Q: The target is a STAS domain-containing protein from Actinomadura, or possibly one domain of it: MNPIPARDTRTGPSGSKFAGRMDHKVVALRGEIDIATTPALRERLNDALGSRARSPRRLIIDLSGVTFCDASGLALLIGTQRRARLLGTRVSLVAPRSQVVKLLQITGLRRSLTVHATLTTAINEQPSTTTKSAQGVRRVPSARAQPPSAG

The starting minibinder is: PRRRRFLRRRLLREVVELLIPFVFGDEEAFGVDGFDAAEVRFSKILKQNADDPDVIEFFRSVARRSRNSSFRSILRRVFRRFNA

Folding the sequences together gives this model.
């Protein structure tokens, strides 16, 4: 009989952890993302996505440790996003360095991917906090003056 | 300049699209004609964007680091012709 290690900390008699999807999962990539490294990185990203029954709601790919990315690295990210979409998982990128940002810009893929400056921002990002009521909707009729411009 | 950026963006995106099968281990879908078409397409992009170091790096590092010798050879030939 195997001892029941830290996995027993998964509680819930009906496996509430099994019944609910994880809110997010973070995968930190490091070094270079290119054709030589993508087989191992693909496996890590696929494991984080899991299967349809066990996929997280969001996959957050932390790129802060990535020193280089090329066309094959972008193909890895896009292919992962497509697989994630089939599983109902949204993909976000965190803290890409300037070289990666430039590649996303020149390919137009920046618009296809959600990018955050920090992991905290990515984790706190919500597509909608409510079903329909727009949280933070400034009663448009009461916003006669310019709405607050954050910039 | 806006039209040029749109065409460049589209072409580079096509390169990324061509690479997805390689990255995910589905290289058989590429075929011999796929390699020839990729070479023509990559050469065109490099010629049209010779003044953009980000585009040059986009292709050069793939060719330098590829384990697939056929794909790497195509990109190296394209890059050499562009630099010559």
């Amino acid at each position: 009989m195997n001892p029941i290690p830290a996995r027993d900390t998964r509680t819930g008699p009906s496996g509430s952890k099994f019944a609910g999807r994880m809110d997010h999962k973070v995968v930190a990539l490091r070094g270079e993302i290119d054709i030589a490294t993508t087989p191992a990185l693909r496996e890590r990203l696929n494991d984080a996505l899991g299967s349809r029954a066990r996929s997280p709601r969001r996959l957050i790919i932390d790129l802060s440790g990535v020193t280089f990315c090329d066309a094959s690295g972008l193909a890895l990210l896009i292919g992962t996003q497509r697989r994630a979409r089939l599983l109902g998982t949204r993909v976000s990128l965190v803290a890409p360095r300037s070289q990666v940002v430039k590649l996303l810009q020149i390919t137009g893929l920046r618009r296809s991917l959600t990018v955050h400056a920090t992991l905290t921002t990515a984790i706190n990002e919500q597509p909608s906090t409510t079903t329909k009521s727009a949280q933070g909707v400034r009663r448009v009729p009461s916003a006669r003056a310019q709405p607050p411009s954050a910039g | 300049p806006r039209r040029r950026r749109f065409l460049r963006r589209r072409l580079l995106r096509e390169v990324v699209e061509l690479l997805i099968p390689f990255v995910f281990g589905d290289e058989e879908a590429f075929g011999v004609d796929g390699f020839d078409a990729a070479e023509v397409r990559f050469s065109k992009i490099l010629k049209q964007n010779a003044d953009d170091p980000d585009v040059i790096e986009f292709f050069r590092s793939v060719a330098r680091r590829s384990r697939n010798s056929s794909f790497r050879s195509i990109l190296r030939r394209v890059f050499r012709r562009f630099n010559a």

A: None of these binders has been made or tested, so all structures and binding effects are predictions.

Q: What do the swaps V23E and F58P do in the first round?

A: They are predicted to bind far worse, with no reliable placement on the target. The binder's V23 rests on target T38, S72 and L76, and its F58 on A71, L103 and T107. Burying a charge could be costly, as could putting proline in a helix.

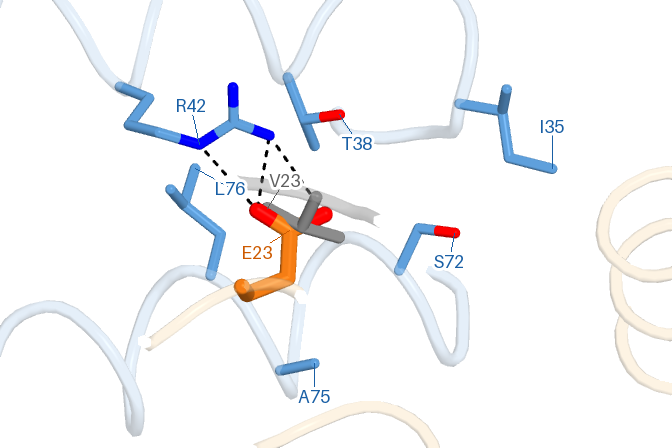
V23E near target T38, S72 and L76, with the old side chain gray, the new one orange and target residues blue. Each close-up shows one of several predicted models, with close polar atoms joined by dashes; the description keeps to bonds found in a majority of the models.

Q: What about F24R with S66D?

A: The pair is expected to reduce affinity sharply, leaving the binding position uncertain. The binder's F24 lies against target R42, L76 and G79, and its S66 touches I35. Arginine beside arginine and aspartate beside isoleucine both seem poor matches.

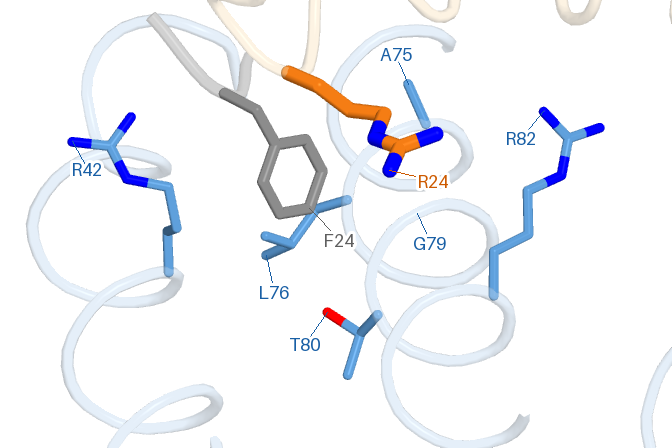
F24R overlaid on the earlier pose, near target R42, L76 and G79.

Q: And L12A with G25S?

A: These are predicted to be very harmful, and no dependable complex emerges. Alanine probably cannot replace the binder's L12 against target I106 and T107. The binder's G25 only grazes target R42, but its loop may need glycine's flexibility.

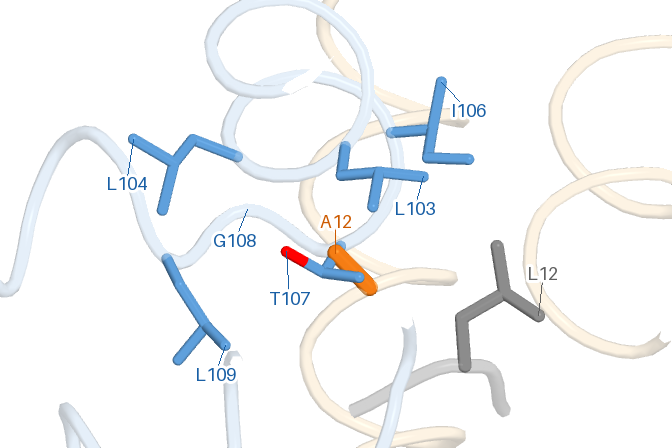
L12A overlaid on the earlier pose, near target I106 and T107.

Q: How do V16S and V62A fare?

A: They are predicted to diminish binding greatly, again without a trustworthy pose. The binder's V16 meets target L74, A75 and L109, and its V62 meets D70 and A71. Both swaps remove nonpolar surface, so either could be responsible.

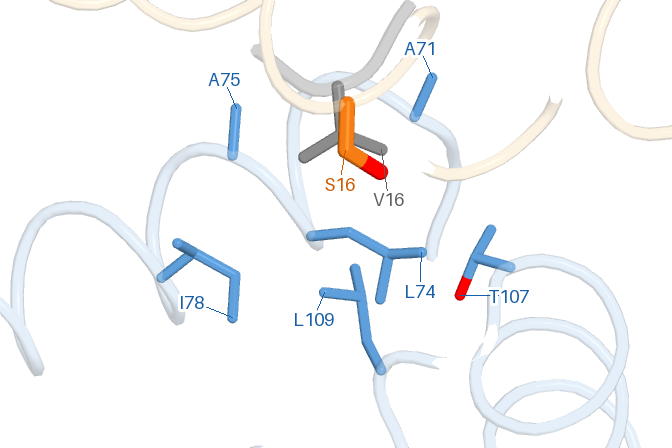
V16S overlaid on the earlier pose, near target L74, A75 and L109.

Q: What does R4N do?

A: It is predicted to bind far better and becomes the best design so far. Arginine has no stable contact from this binder loop, while asparagine brushes target F68 and D70. The binder also repositions: its L12 gains target A71 and L74, R13 moves from L109 to T107, and R9 leaves T107 and G108. This seating may matter more than the asparagine's own light touch.

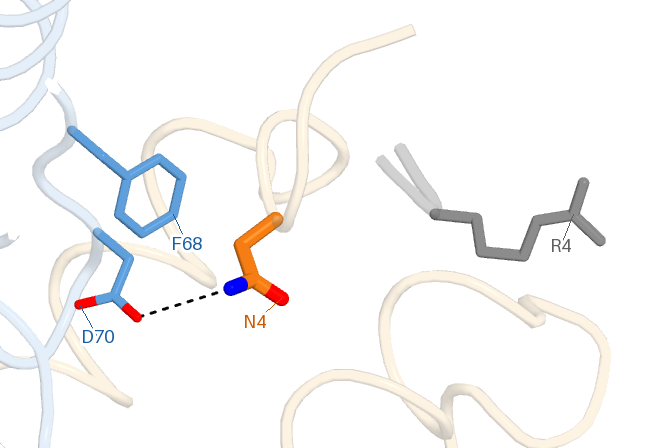
R4N near target F68 and D70, with the old binder overlaid on the new pose.

Q: Building on that, what about N4Q with D26E?

A: A strongly deleterious effect is predicted. Both binder side chains lengthen, yet position 4 loses its light contact with target F68 and D70, and position 26 with R83. The binder slides back toward its starting position, and its L12 loses target A71 and L74.

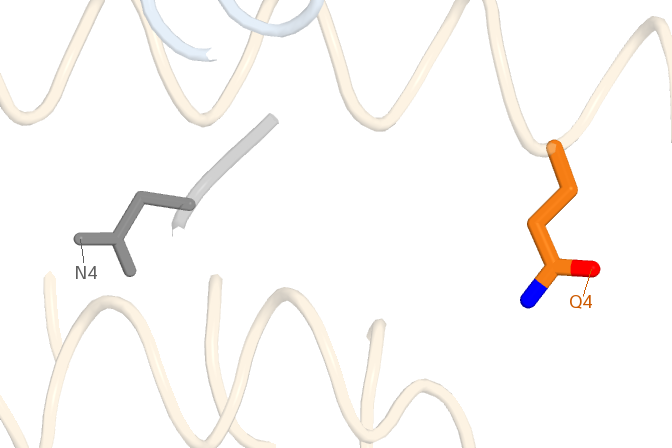
N4Q with the old binder overlaid on the new pose and no target residue near enough to draw.

Q: What happens with R3H and F24W?

A: The pair is predicted to be neutral and is not kept. The binder's W24 retains phenylalanine's contacts, adds target N46 and T80, and hydrogen-bonds to the L76 backbone. Its H3 skims target Q99 as well as F68. Here, extra contacts bring no evident gain.

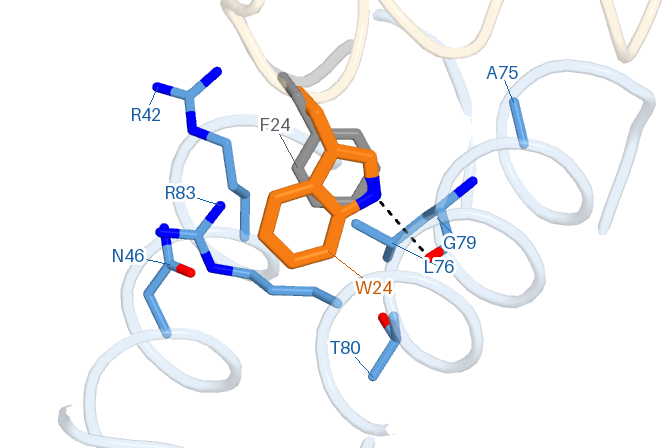
F24W among target R42, N46, L76, T80 and R83.

Q: And R65Y with R67M?

A: Binding is predicted to be much worse. The binder's R65 forms a salt bridge with target D34, which uncharged tyrosine gives up, lying against I35 and S72 instead. Binder position 67 loses a faint contact with target A36. The pose also shifts, pulling the binder's L12 off target A71 and L74.

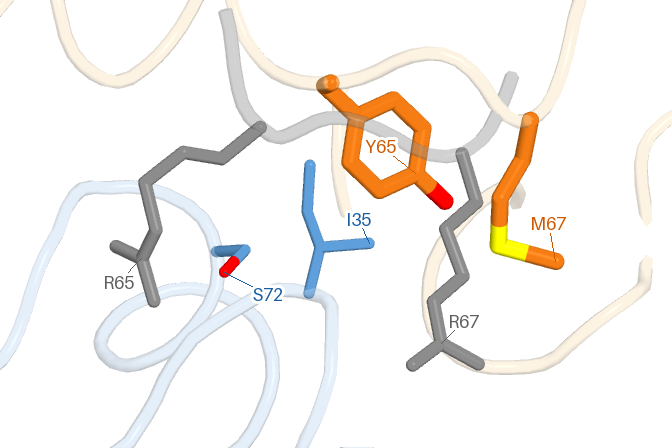
R65Y and R67M with target I35 and S72, the old binder overlaid on the new pose.

Q: What about R3Y with R67K?

A: These are predicted to be harmless, though they are not adopted. The binder's Y3 grazes target F68 and Q99, its K67 grazes A36 and P39, and its N4 gains L103. Both swaps sit in peripheral loops, which may explain the tolerance.

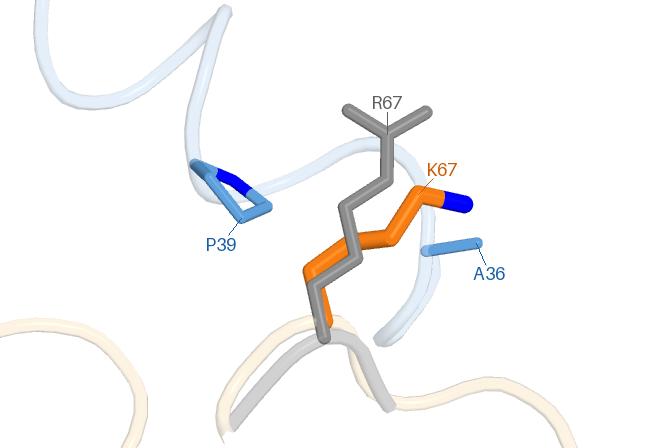
R67K beside target A36 and P39.

Q: What does F58I do?

A: It is expected to reduce affinity greatly. In the best design so far, the binder's F58 covers target D70 and A71. Isoleucine keeps A71 but trades D70 for L103, and the binder's L12 again loses target A71 and L74. A flat aromatic ring may support the seating better than a branched chain.

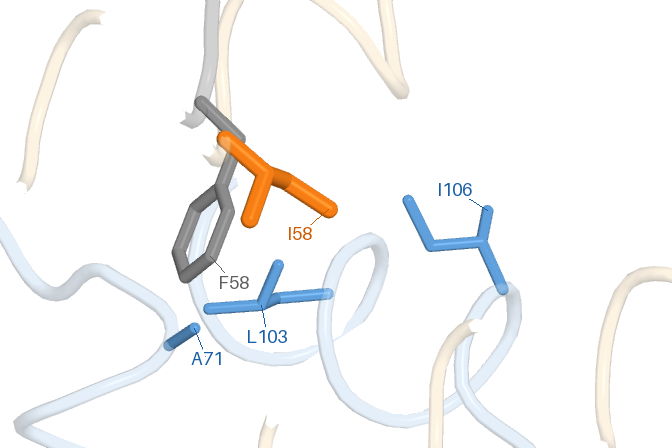
F58I near target A71 and L103, with the old binder overlaid on the new pose.

Q: How about R2I with V23L?

A: Together they are predicted to be very harmful. Binder position 2 has no stable contact either way. At 23, leucine keeps the backbone hydrogen bond to target R42 but exchanges T38 and L76 for S72 and A75, while the binder's F24 loses target R83. Leucine may fit poorly, though R2I could contribute.

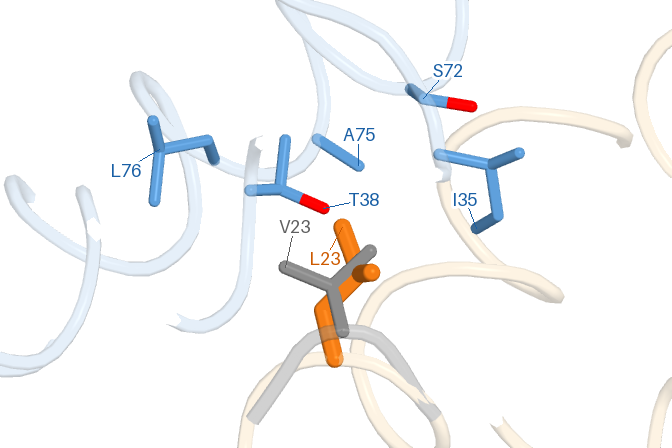
V23L among target T38, S72, A75 and L76.

Q: And R13Q with L19F?

A: They are predicted to diminish binding severely. Binder position 13 moves from target T107 to L109, while 19 stays on A71. The pose shifts, and the binder's L12 parts from target A71 and L74. Crowding by the new ring is one possible cause.

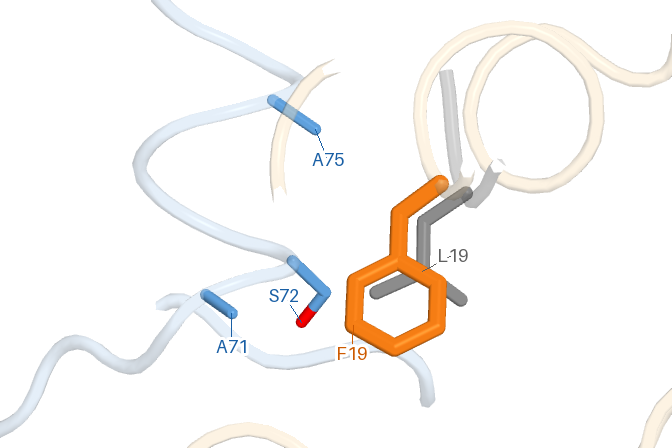
L19F beside target A71, S72 and A75.

Q: What does F24W do alone?

A: It is predicted to be neutral and is not retained. The binder's tryptophan gains target T80 but loses G79, with no hydrogen bond to L76 this time. Its neighbor V23 gains target S72 and A75. The site appears to accept either ring.

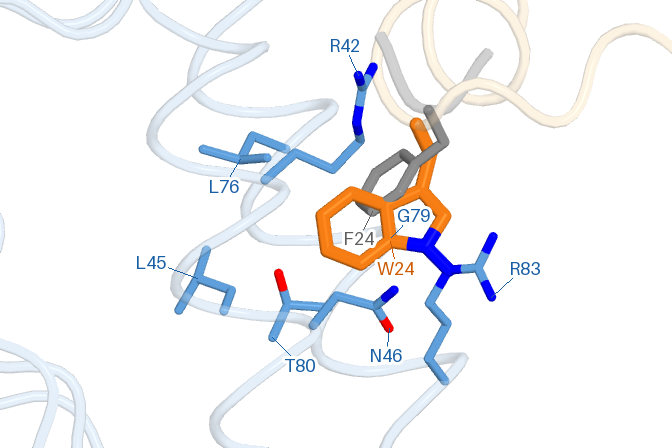
F24W with target R42, L76, T80 and R83.

Q: What about F58Y?

A: Predicted binding is about the same, so phenylalanine stays. The binder's tyrosine still covers target D70 and A71 and adds hydrogen bonding to S72. This suggests that the ring matters more than the hydroxyl.

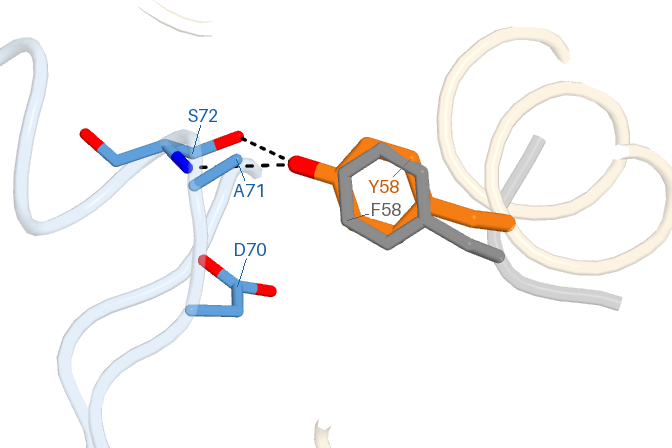
F58Y beside target D70, A71 and S72.

Q: And F6I with F24W?

A: This pair is predicted to boost binding and becomes the best design so far. The binder's W24 adds target N46 and T80 and hydrogen-bonds to the L76 backbone, while its R13 bonds to the T107 backbone. Binder position 6 has no lasting contact before or after. Since F24W alone is predicted to be neutral, F6I may help indirectly, but the contacts do not show how.

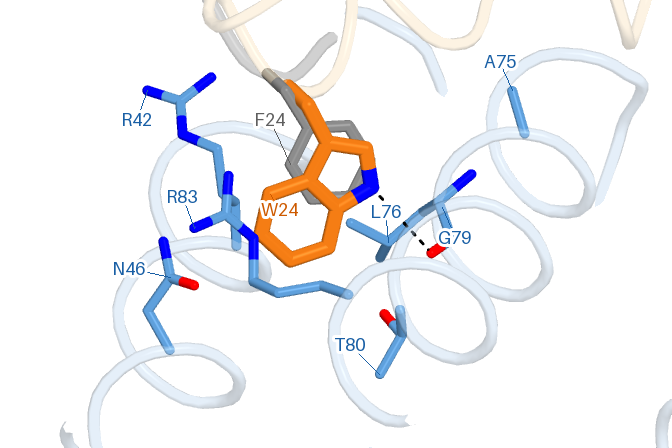
F24W among target R42, N46, L76, G79 and T80.

Q: On that design, how do F58Y and V62L fare?

A: They are predicted to bind worse. The binder's Y58 hydrogen-bonds to target D70 and S72, and position 62 stays on I35, but its L12 loses target I106. Enlarging both residues on one helix face may disturb the fit.

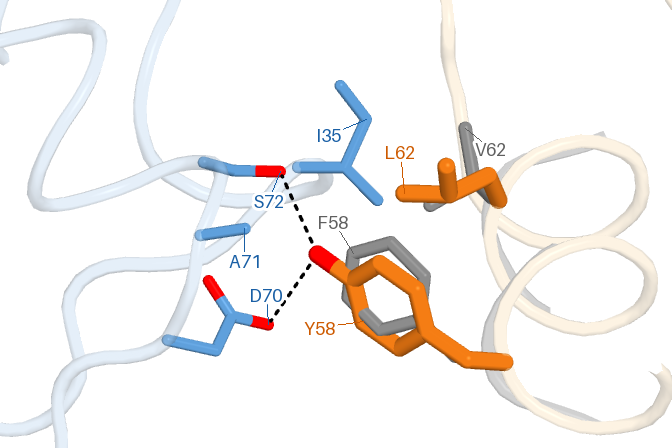
F58Y and V62L with target I35, D70, A71 and S72.

Q: What does G31T do?

A: It is predicted to be harmless but is not kept. Neither residue makes a persistent target contact from this binder loop, which probably explains the indifference.

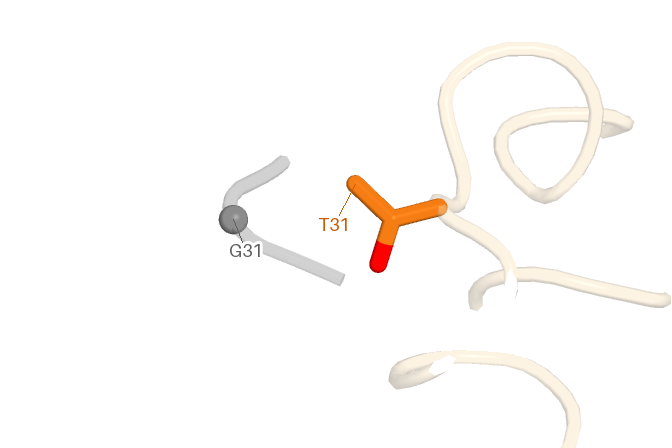
G31T with the old binder overlaid on the new pose and no target residue near enough to draw.

Q: What about I20V with F30V?

A: Affinity is expected to change little, and neither is adopted. The shorter valine at binder position 20 keeps target A75 but loses I78, while the binder's N4 gains F68. Position 30 has no regular target contact either way.

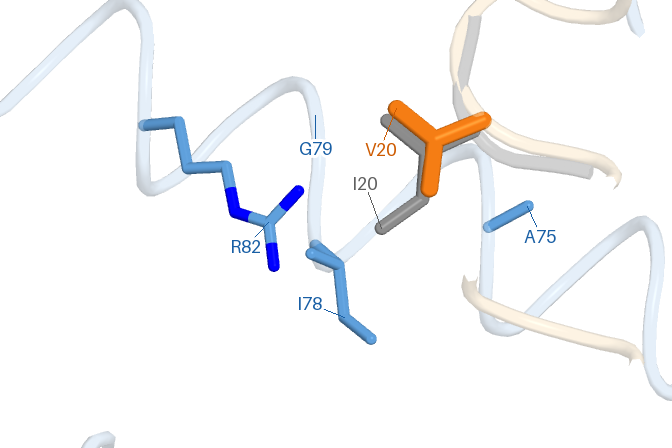
I20V near target A75 and I78.

Q: And V15L with V62L?

A: The pair is predicted to be neutral, so the best design so far stands. Binder position 15 still only brushes target A71, and 62 still rests on I35. Leucine at 62 thus seems tolerable in this company, with F58 in place.

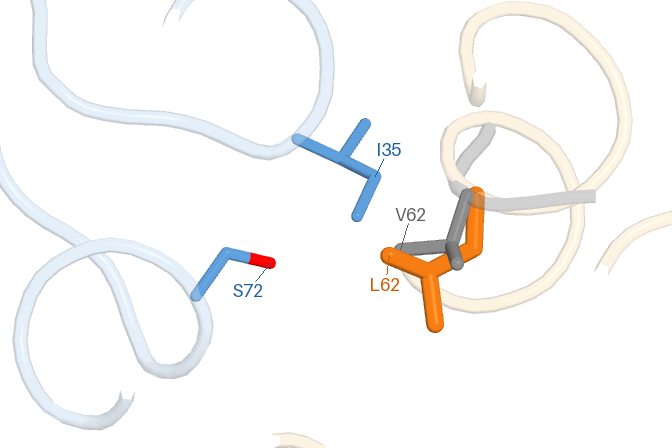
V62L beside target I35 and S72.

Q: Which design is best overall?

A: The one carrying R4N, F6I and F24W, predicted to bind far better than the start: PRRNRILRRRLLREVVELLIPFVWGDEEAFGVDGFDAAEVRFSKILKQNADDPDVIEFFRSVARRSRNSSFRSILRRVFRRFNA

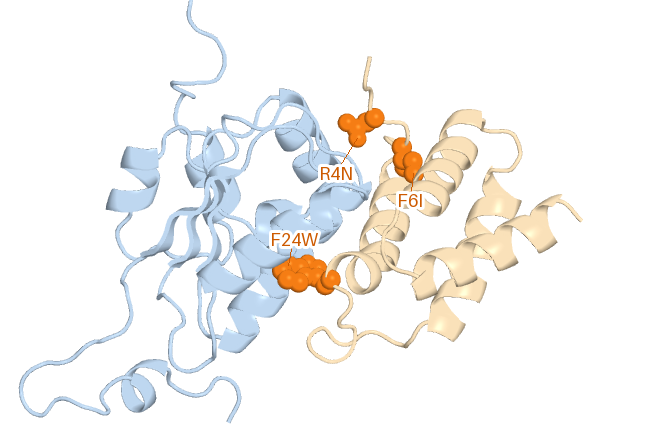
The final complex, with the target pale blue, the binder pale orange and side chains that differ from the start as orange spheres.

Q: What does this target want from a binder?

A: The predictions favor a nonpolar helix face: binder L12 against target A71, L74, I106 and T107, with V16, L19, I20 and V23 continuing along A71 to I78. Valine also serves at 20. They favor phenylalanine or tryptophan at binder position 24, by target R42 and L76, and an aromatic ring at 58, over D70 and A71.

Asparagine is favored at binder position 4, where in the final model it hydrogen-bonds to the target's C69 backbone. Around the edge, binder R2 and R65 pair with target D34, E17 with R82, and D26 with R83, though none of these salt bridges is examined in isolation.

The predictions disfavor isoleucine at binder position 58 and changes that pull L12 off target A71 and L74. Paired swaps also caution, less certainly, against shrinking 12 or 16, charging 23 or 24, enlarging 19 or 23, removing the charge at 65, and enlarging 58 and 62 together.